# A minibinder on the helical face of an HrpB1 family protein

The binder covered a broad, mostly helical face of an HrpB1 family type III secretion apparatus protein from Burkholderiaceae. Leucines, isoleucines and phenylalanines lined this surface, with charged residues and histidines around them. Helix 2 of the 87-residue binder lay across it, flanked by helices 1 and 3.

Target sequence: MNEAIDEARERRISLTLGMLHALGDDELDKAQACLETLAQENRVSMEQEDVVVFRVLIAIQRGWALNALHLLNEFDEDFRPDLRVLCLFFLQDPNWKGRAADLVENSPHEHIRCAMTHLLEQPEPTGLLASAS

Starting binder: MDLAEEVRREAEREFERALREIRRRRREGGISDEELARALRFIIRAFGMANIMLEVLMNLFDDDDDEDIERILEAVVEYVERRLRRA

A model of the two together, with the target as the first chain:
Amino acid sequence: MNEAIDEARERRISLTLGMLHALGDDELDKAQACLETLAQENRVSMEQEDVVVFRVLIAIQRGWALNALHLLNEFDEDFRPDLRVLCLFFLQDPNWKGRAADLVENSPHEHIRCAMTHLLEQPEPTGLLASAS
Amino acid sequence: MDLAEEVRREAEREFERALREIRRRRREGGISDEELARALRFIIRAFGMANIMLEVLMNLFDDDDDEDIERILEAVVEYVERRLRRA
Repeated sequence: MNEAIDEARERRISLTLGMLHALGDDELDKAQACLETLAQENRVSMEQEDVVVFRVLIAIQRGWALNALHLLNEFDEDFRPDLRVLCLFFLQDPNWKGRAADLVENSPHEHIRCAMTHLLEQPEPTGLLASAS
Repeated sequence: MDLAEEVRREAEREFERALREIRRRRREGGISDEELARALRFIIRAFGMANIMLEVLMNLFDDDDDEDIERILEAVVEYVERRLRRA
């Protein structure tokens, strides 16, 4: 019994590492396959909210921010607002700035506030450094 | 301070180093405004993804051995490093 639990735990870790390594190498089909296998084998321990976050992240890295946003729209509006802002940022949707600022002021999570602050401090694509100086 | 916070800070240091390098290249006239914008978006994407990955992974593996958690966290740092070396 303990050996089966240890094997299942190591399998879950190995699939997770495989997904992360594939994402780092930009092997996105492989990352997606690892994610789907991980979710299938861990239906009890992985909630659909956790799986969808990784599906969204893979879609963002593919350059499919619109598809990523559509995945999030299947959930409540207050589900992962940081991830929604990231999608809007890559879509160049003007609402991203207001939403990011709201998270900087109101999110209880320091890492979210930090990430949104960095996002807001980045120069705009047009009129970038010439305007800022 | 937990292991996740240490990894988050390490990822943030990598992010800030990449930002400084891109700004330096811009000051020296080595890249255009468009190249700068693409590099910044690339860096912001990698850092934003790493922060979100870290949060979800810590919840998924909160009952696991410290050694296994450390393996996951190292992979998040490696993700950031691999992505940022392309900037």

All structures and effects on binding were computed, not measured. Each mutant was built from the best design so far and compared with it.

## Helix 2 and its flanking helices

The first swap was G48->I, in binder helix 2, where the glycine had only grazed target L86. Predicted binding was greatly improved, and this mutant became the best design so far. The isoleucine rested against target L86, A115 and L119, probably filling a hydrophobic space that glycine had left empty.

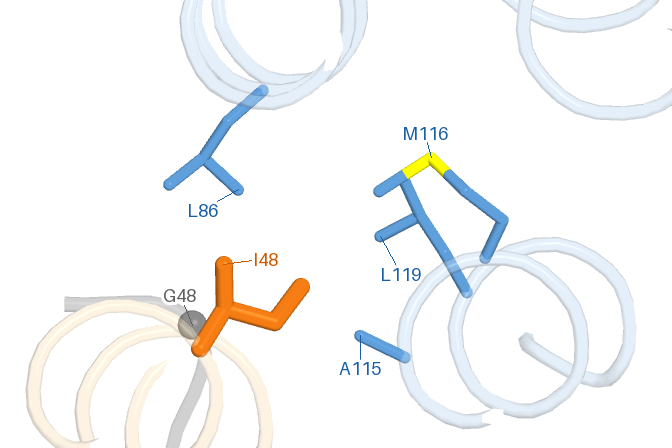
G48->I beside target L86, A115, M116 and L119, with the old side chain gray, the new one orange and target residues blue. Each close-up shows one of several predicted models, with close polar atoms joined by dashes; the description keeps to bonds found in a majority of the models.

In helix 3, D68->E lengthened an acid that lay against target I13 and near the like charge of target E10. The mutant came out behind in the prediction. Glutamate kept the same neighbors, so the contacts did not explain the loss.

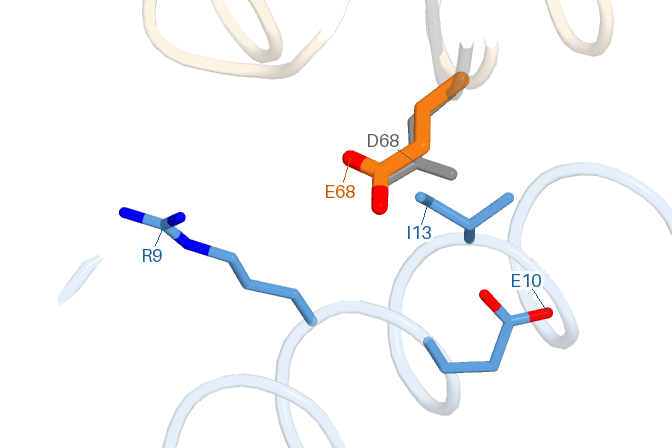
D68->E with target R9, E10 and I13.

E34->W, A37->L and R41->S came together early in helix 2. E34 and A37 had brushed target L128 and L129, respectively, while R41 leaned on target F90. Predicted affinity was lower. The leucine reached target P123, P125 and L128, but the tryptophan found no steady partner and the serine hardly met F90. Losing the arginine's packing may have outweighed the gain.

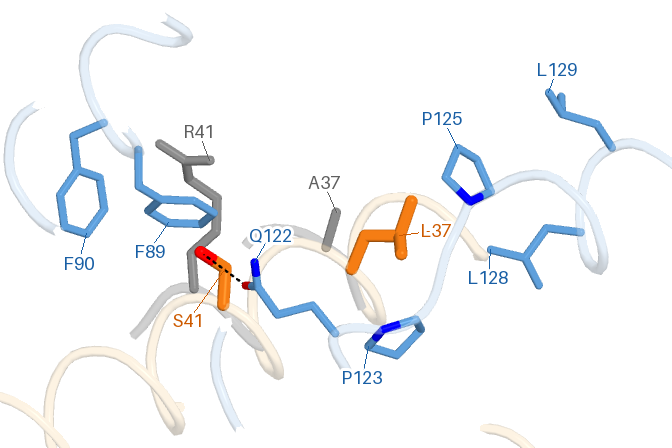
R41->S and A37->L near target F89, F90, P123, P125 and L128.

The next mutant combined R8->Q and E12->K in helix 1 with R45->E in helix 2. R8 had packed against target H111, E12 had skimmed target C114 and H118, and R45 had lain across target I60 and F90. Predicted binding was much weaker, although the lysine formed a salt bridge with target E110. The glutamine drew back from H111 and the glutamate kept only F90; either change could have contributed.

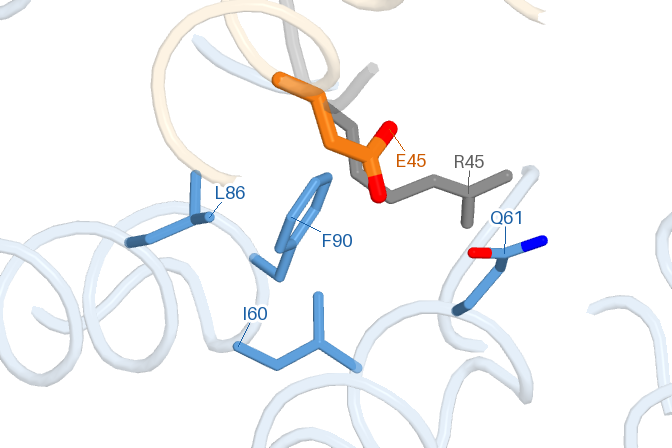
R45->E with target I60, Q61, L86 and F90.

E78->Q neutralized a helix 3 residue that hydrogen-bonded to target H21. Predicted binding was essentially unchanged. The glutamine made only glancing contact with H21, suggesting that the bond mattered little.

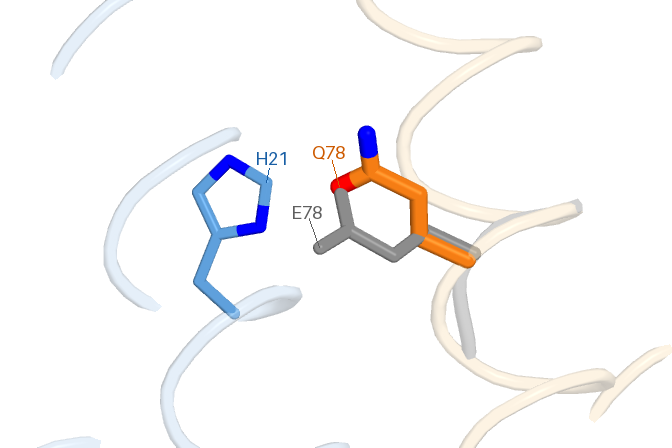
E78->Q beside target H21.

## Helix 2 over the target's central face

A11->L and E14->L, at helix 1 positions without steady target contact, accompanied E55->D. The binder's E55 had formed a salt bridge with target R80 and a hydrogen bond with H111, but sat near the target's acidic D82. The combination was predicted to improve binding and became the best design so far, with I48 retained.

Aspartate kept both bonds, packed against R80 and H111, and no longer crowded D82. The shorter acid may have eased repulsion. The leucines still had no steady target contact but might have stabilized helix 1, so no single swap could be credited.

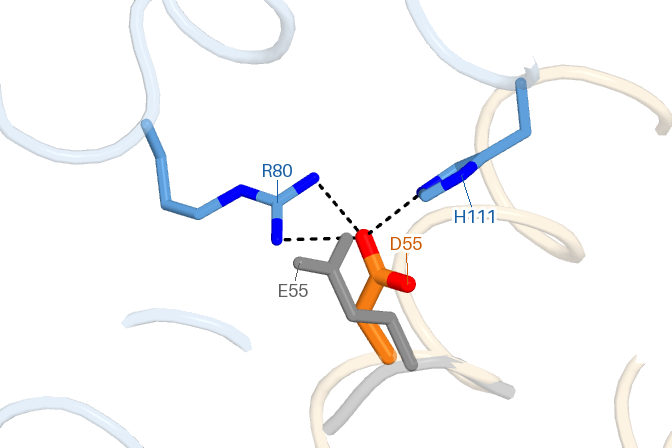
E55->D with target R80 and H111.

M49->N put a polar side chain where methionine had touched target L57. Predicted affinity stayed about level. Asparagine still met that leucine, so the position apparently did not need a long hydrophobic residue.

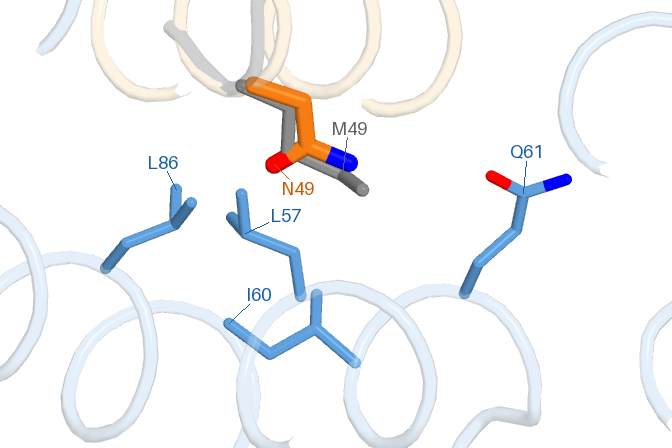
M49->N among target L57, I60, Q61 and L86.

I52->V trimmed a side chain nestled among target L57, R80, D82 and L83. The prediction showed no clear change in binding. Valine kept these contacts apart from D82, and its similar branched shape probably sufficed.

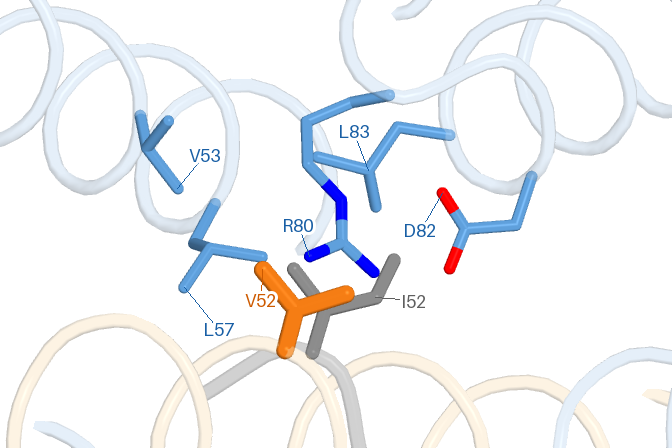
I52->V with target V53, L57, R80, D82 and L83.

L57->P replaced the binder leucine that sat against target L20 and F54. Predicted binding was sharply reduced. Proline had no steady contact with the target, and the binder's M53 also lost target F54. Besides removing hydrophobic packing, proline lacks a backbone amide hydrogen and may have distorted helix 2.

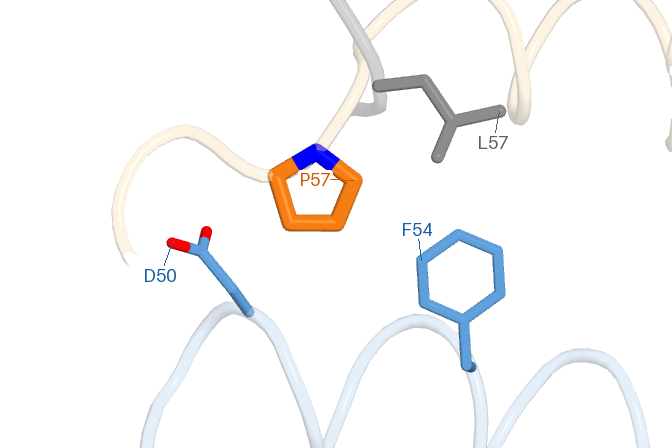
L57->P near target D50 and F54, with the old binder laid onto the new pose.

## Toward the ends of the interface

R8->Q and R45->E returned, now with F61->I. As before, R8 had touched target H111, and R45 target I60 and F90; F61 had rested on target R12 and T16. This mutant fell far behind in the prediction. The glutamine held on to H111, but the glutamate again lost I60 and the isoleucine scarcely reached R12. The repeated loss cast suspicion on R45->E, though it was never separated from R8->Q.

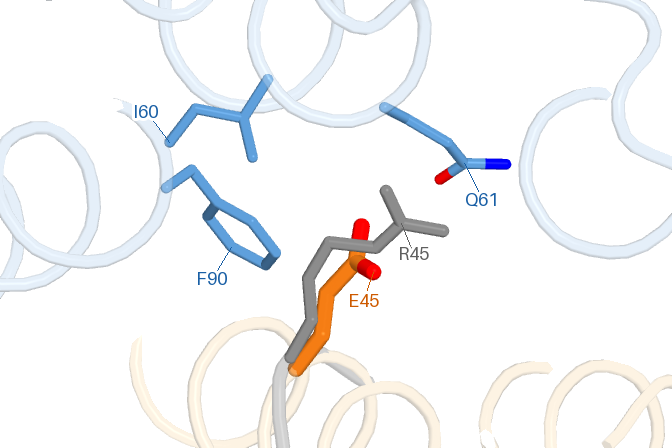
R45->E with target I60, Q61 and F90.

F15->L, D33->Q and L40->V were tried together. F15 had packed against target H118 and L40 against target P123, while D33 had no steady partner. Predicted binding was about the same. Leucine kept H118, valine met Q122 and P123, and glutamine brushed the target loop around E124. Smaller hydrophobic residues seemed adequate here.

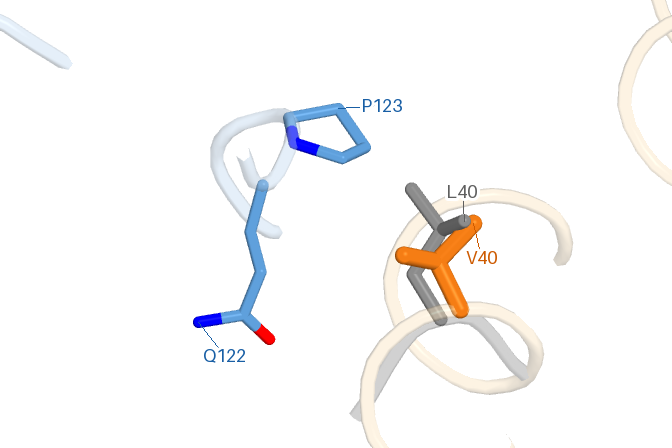
L40->V beside target Q122 and P123.

A37->V enlarged a binder residue with no steady target contact. Predicted affinity held steady. Valine only skimmed target P123, probably burying too little surface to matter.

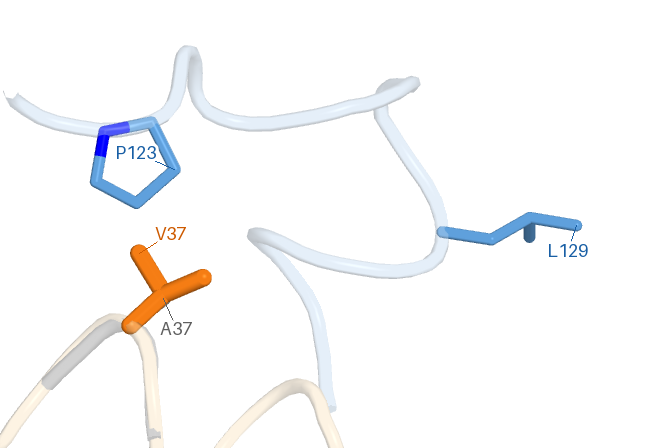
A37->V near target P123 and L129.

Another mutant joined R41->E, N51->F and R82->K. R41 had lain against target F89, N51 had grazed target H111, and R82 had touched target G24 and formed a salt bridge with D25. The set was predicted to impair binding. Yet glutamate met F89, F90 and T126, phenylalanine packed against H111, and lysine kept the bridge. These contacts offered no clear cause, although binder F47 and D55 lost packing against target A115 and R80, respectively.

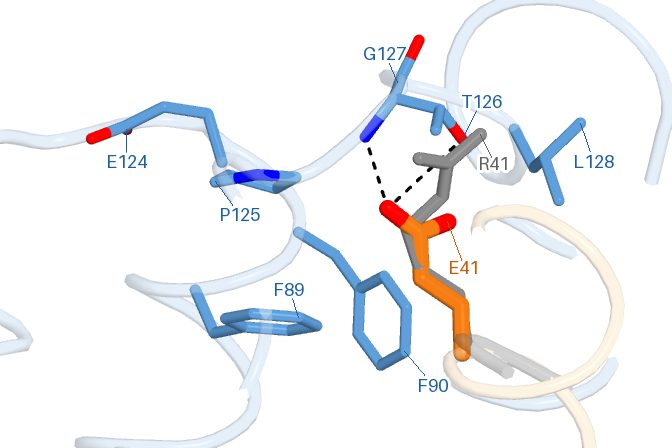
R41->E with target F89, F90 and the loop from E124 to L128.

## Helix 3 and the adjoining face of helix 2

D33->E, Y79->W and R86->Q came next. D33 had no steady partner, Y79 lay against target L23 and G24 and hydrogen-bonded to Q61, and R86 bonded to the backbone of target D25. Predicted binding was weaker. Tryptophan kept L23 and Q61 but lost G24, while neither the glutamate nor the glutamine held a steady contact. A looser fit around target G24 and D25 was a plausible cause.

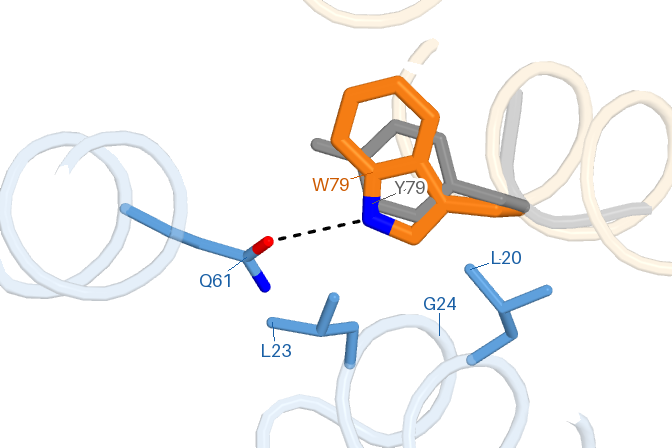
Y79->W with target L20, L23, G24 and Q61.

R41->N, L57->W and R86->K altered the binder residues touching, in turn, target F89, the L20 and F54 pair, and the D25 backbone. Predicted affinity was far lower. Asparagine and lysine preserved their contacts, whereas tryptophan kept F54 but traded L20 for T16 and M19. The large ring may have fitted poorly in the leucine's space, though it was not tested alone.

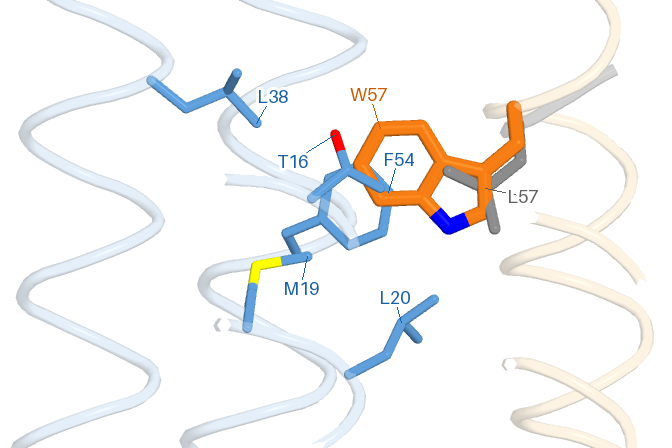
L57->W among target T16, M19, L20, L38 and F54.

R83->Q removed a binder charge that had packed against target G24 and formed a salt bridge with D26. Predicted binding was effectively unchanged. Glutamine hydrogen-bonded to D26 and to the backbone of target L23 and G24, which likely compensated.

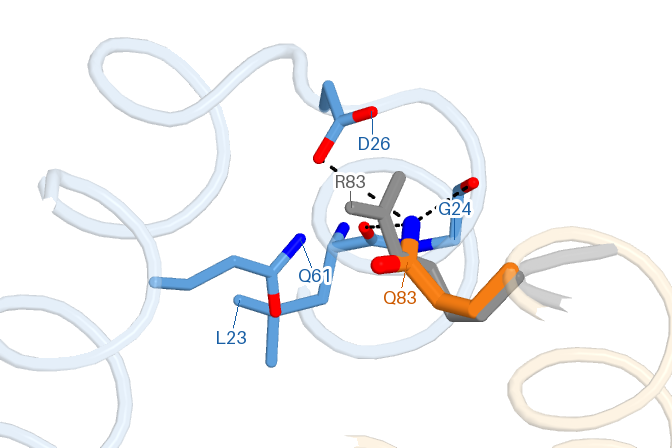
R83->Q with target L23, G24, D26 and Q61.

R45->M was combined with R71->Q and V76->Y. R45 had spanned target I60 and F90, R71 had formed a salt bridge with target E10, and V76 had grazed target L20. Predicted binding was greatly reduced. Methionine met L86, F89 and F90 but lost I60, glutamine exchanged the bridge for contact with L17, and tyrosine still only brushed L20. Like glutamate, methionine may have been a poor substitute for the arginine, although the bulky tyrosine could also have disturbed the binder's fold.

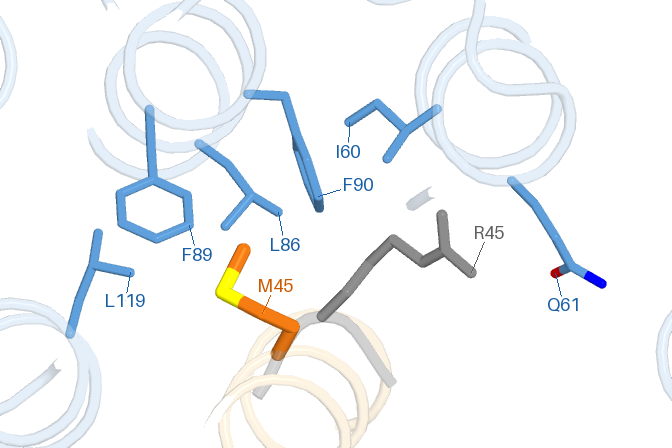
R45->M with target I60, Q61, L86, F89, F90 and L119.

R71->A, on its own, shortened the binder arginine paired with target E10. The mutant came out about even in the prediction. Alanine lost the bridge and made only slight contact with target L17, so losing this bridge probably did not explain the previous mutant's drop.

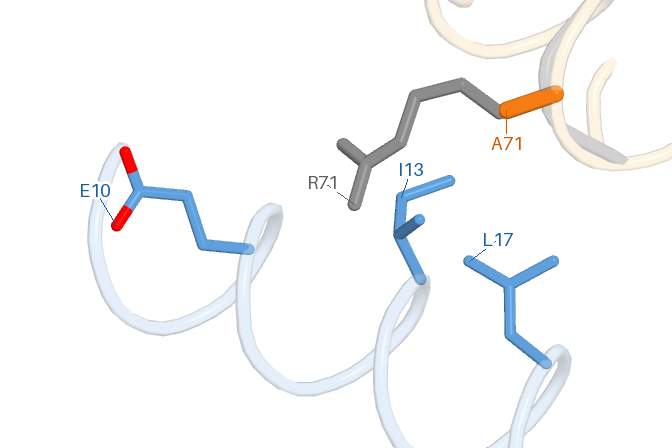
R71->A near target E10, I13 and L17.

M53->N, D55->Q and E78->M formed another set. M53 had packed against target F54 and L57, D55 had bonded to target R80 and H111, and E78 had lightly touched target H21. Predicted binding was far weaker. Asparagine barely reached the hydrophobic patch, glutamine lay against H111 without either bond, and methionine had no steady partner. Lost packing at 53 and lost charge pairing at 55 were both plausible causes.

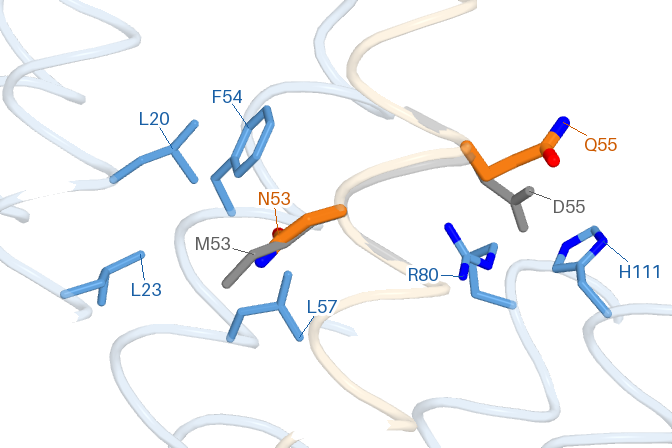
M53->N and D55->Q with target L20, L23, F54, L57, R80 and H111.

## The whole interface

The best design overall carried G48->I, A11->L, E14->L and E55->D. Its predicted binding was much stronger than that of the starting design, and its interface was modelled with confidence.

Final binder: MDLAEEVRRELERLFERALREIRRRRREGGISDEELARALRFIIRAFIMANIMLDVLMNLFDDDDDEDIERILEAVVEYVERRLRRA

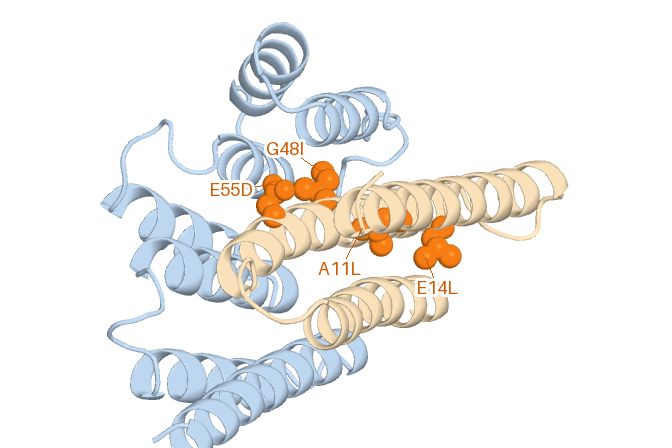
The final complex, with the target pale blue, the binder pale orange and side chains that differ from the start as orange spheres.

The predictions favored well-fitted hydrophobic residues along binder helix 2. The clearest case was isoleucine at 48, against target L86 and L119. Leucine at 57 suited target L20 and F54, and either isoleucine or valine at 52 suited target L57 and L83. Evidence from combined swaps also supported methionine at 53, a short acid at 55 facing target R80 and H111, and arginine at 45 across target I60 and F90. More tentatively, it favored keeping the binder's R41, F61, Y79 and R86.

Binder positions 49, 71, 78 and 83 tolerated the single swaps tried, with no predicted gain. The changes to avoid, according to the predictions, were proline at 57 and glutamate at 68, and probably also a bulky ring at 57, replacement of R45, or a polar residue at 53 together with a neutral one at 55.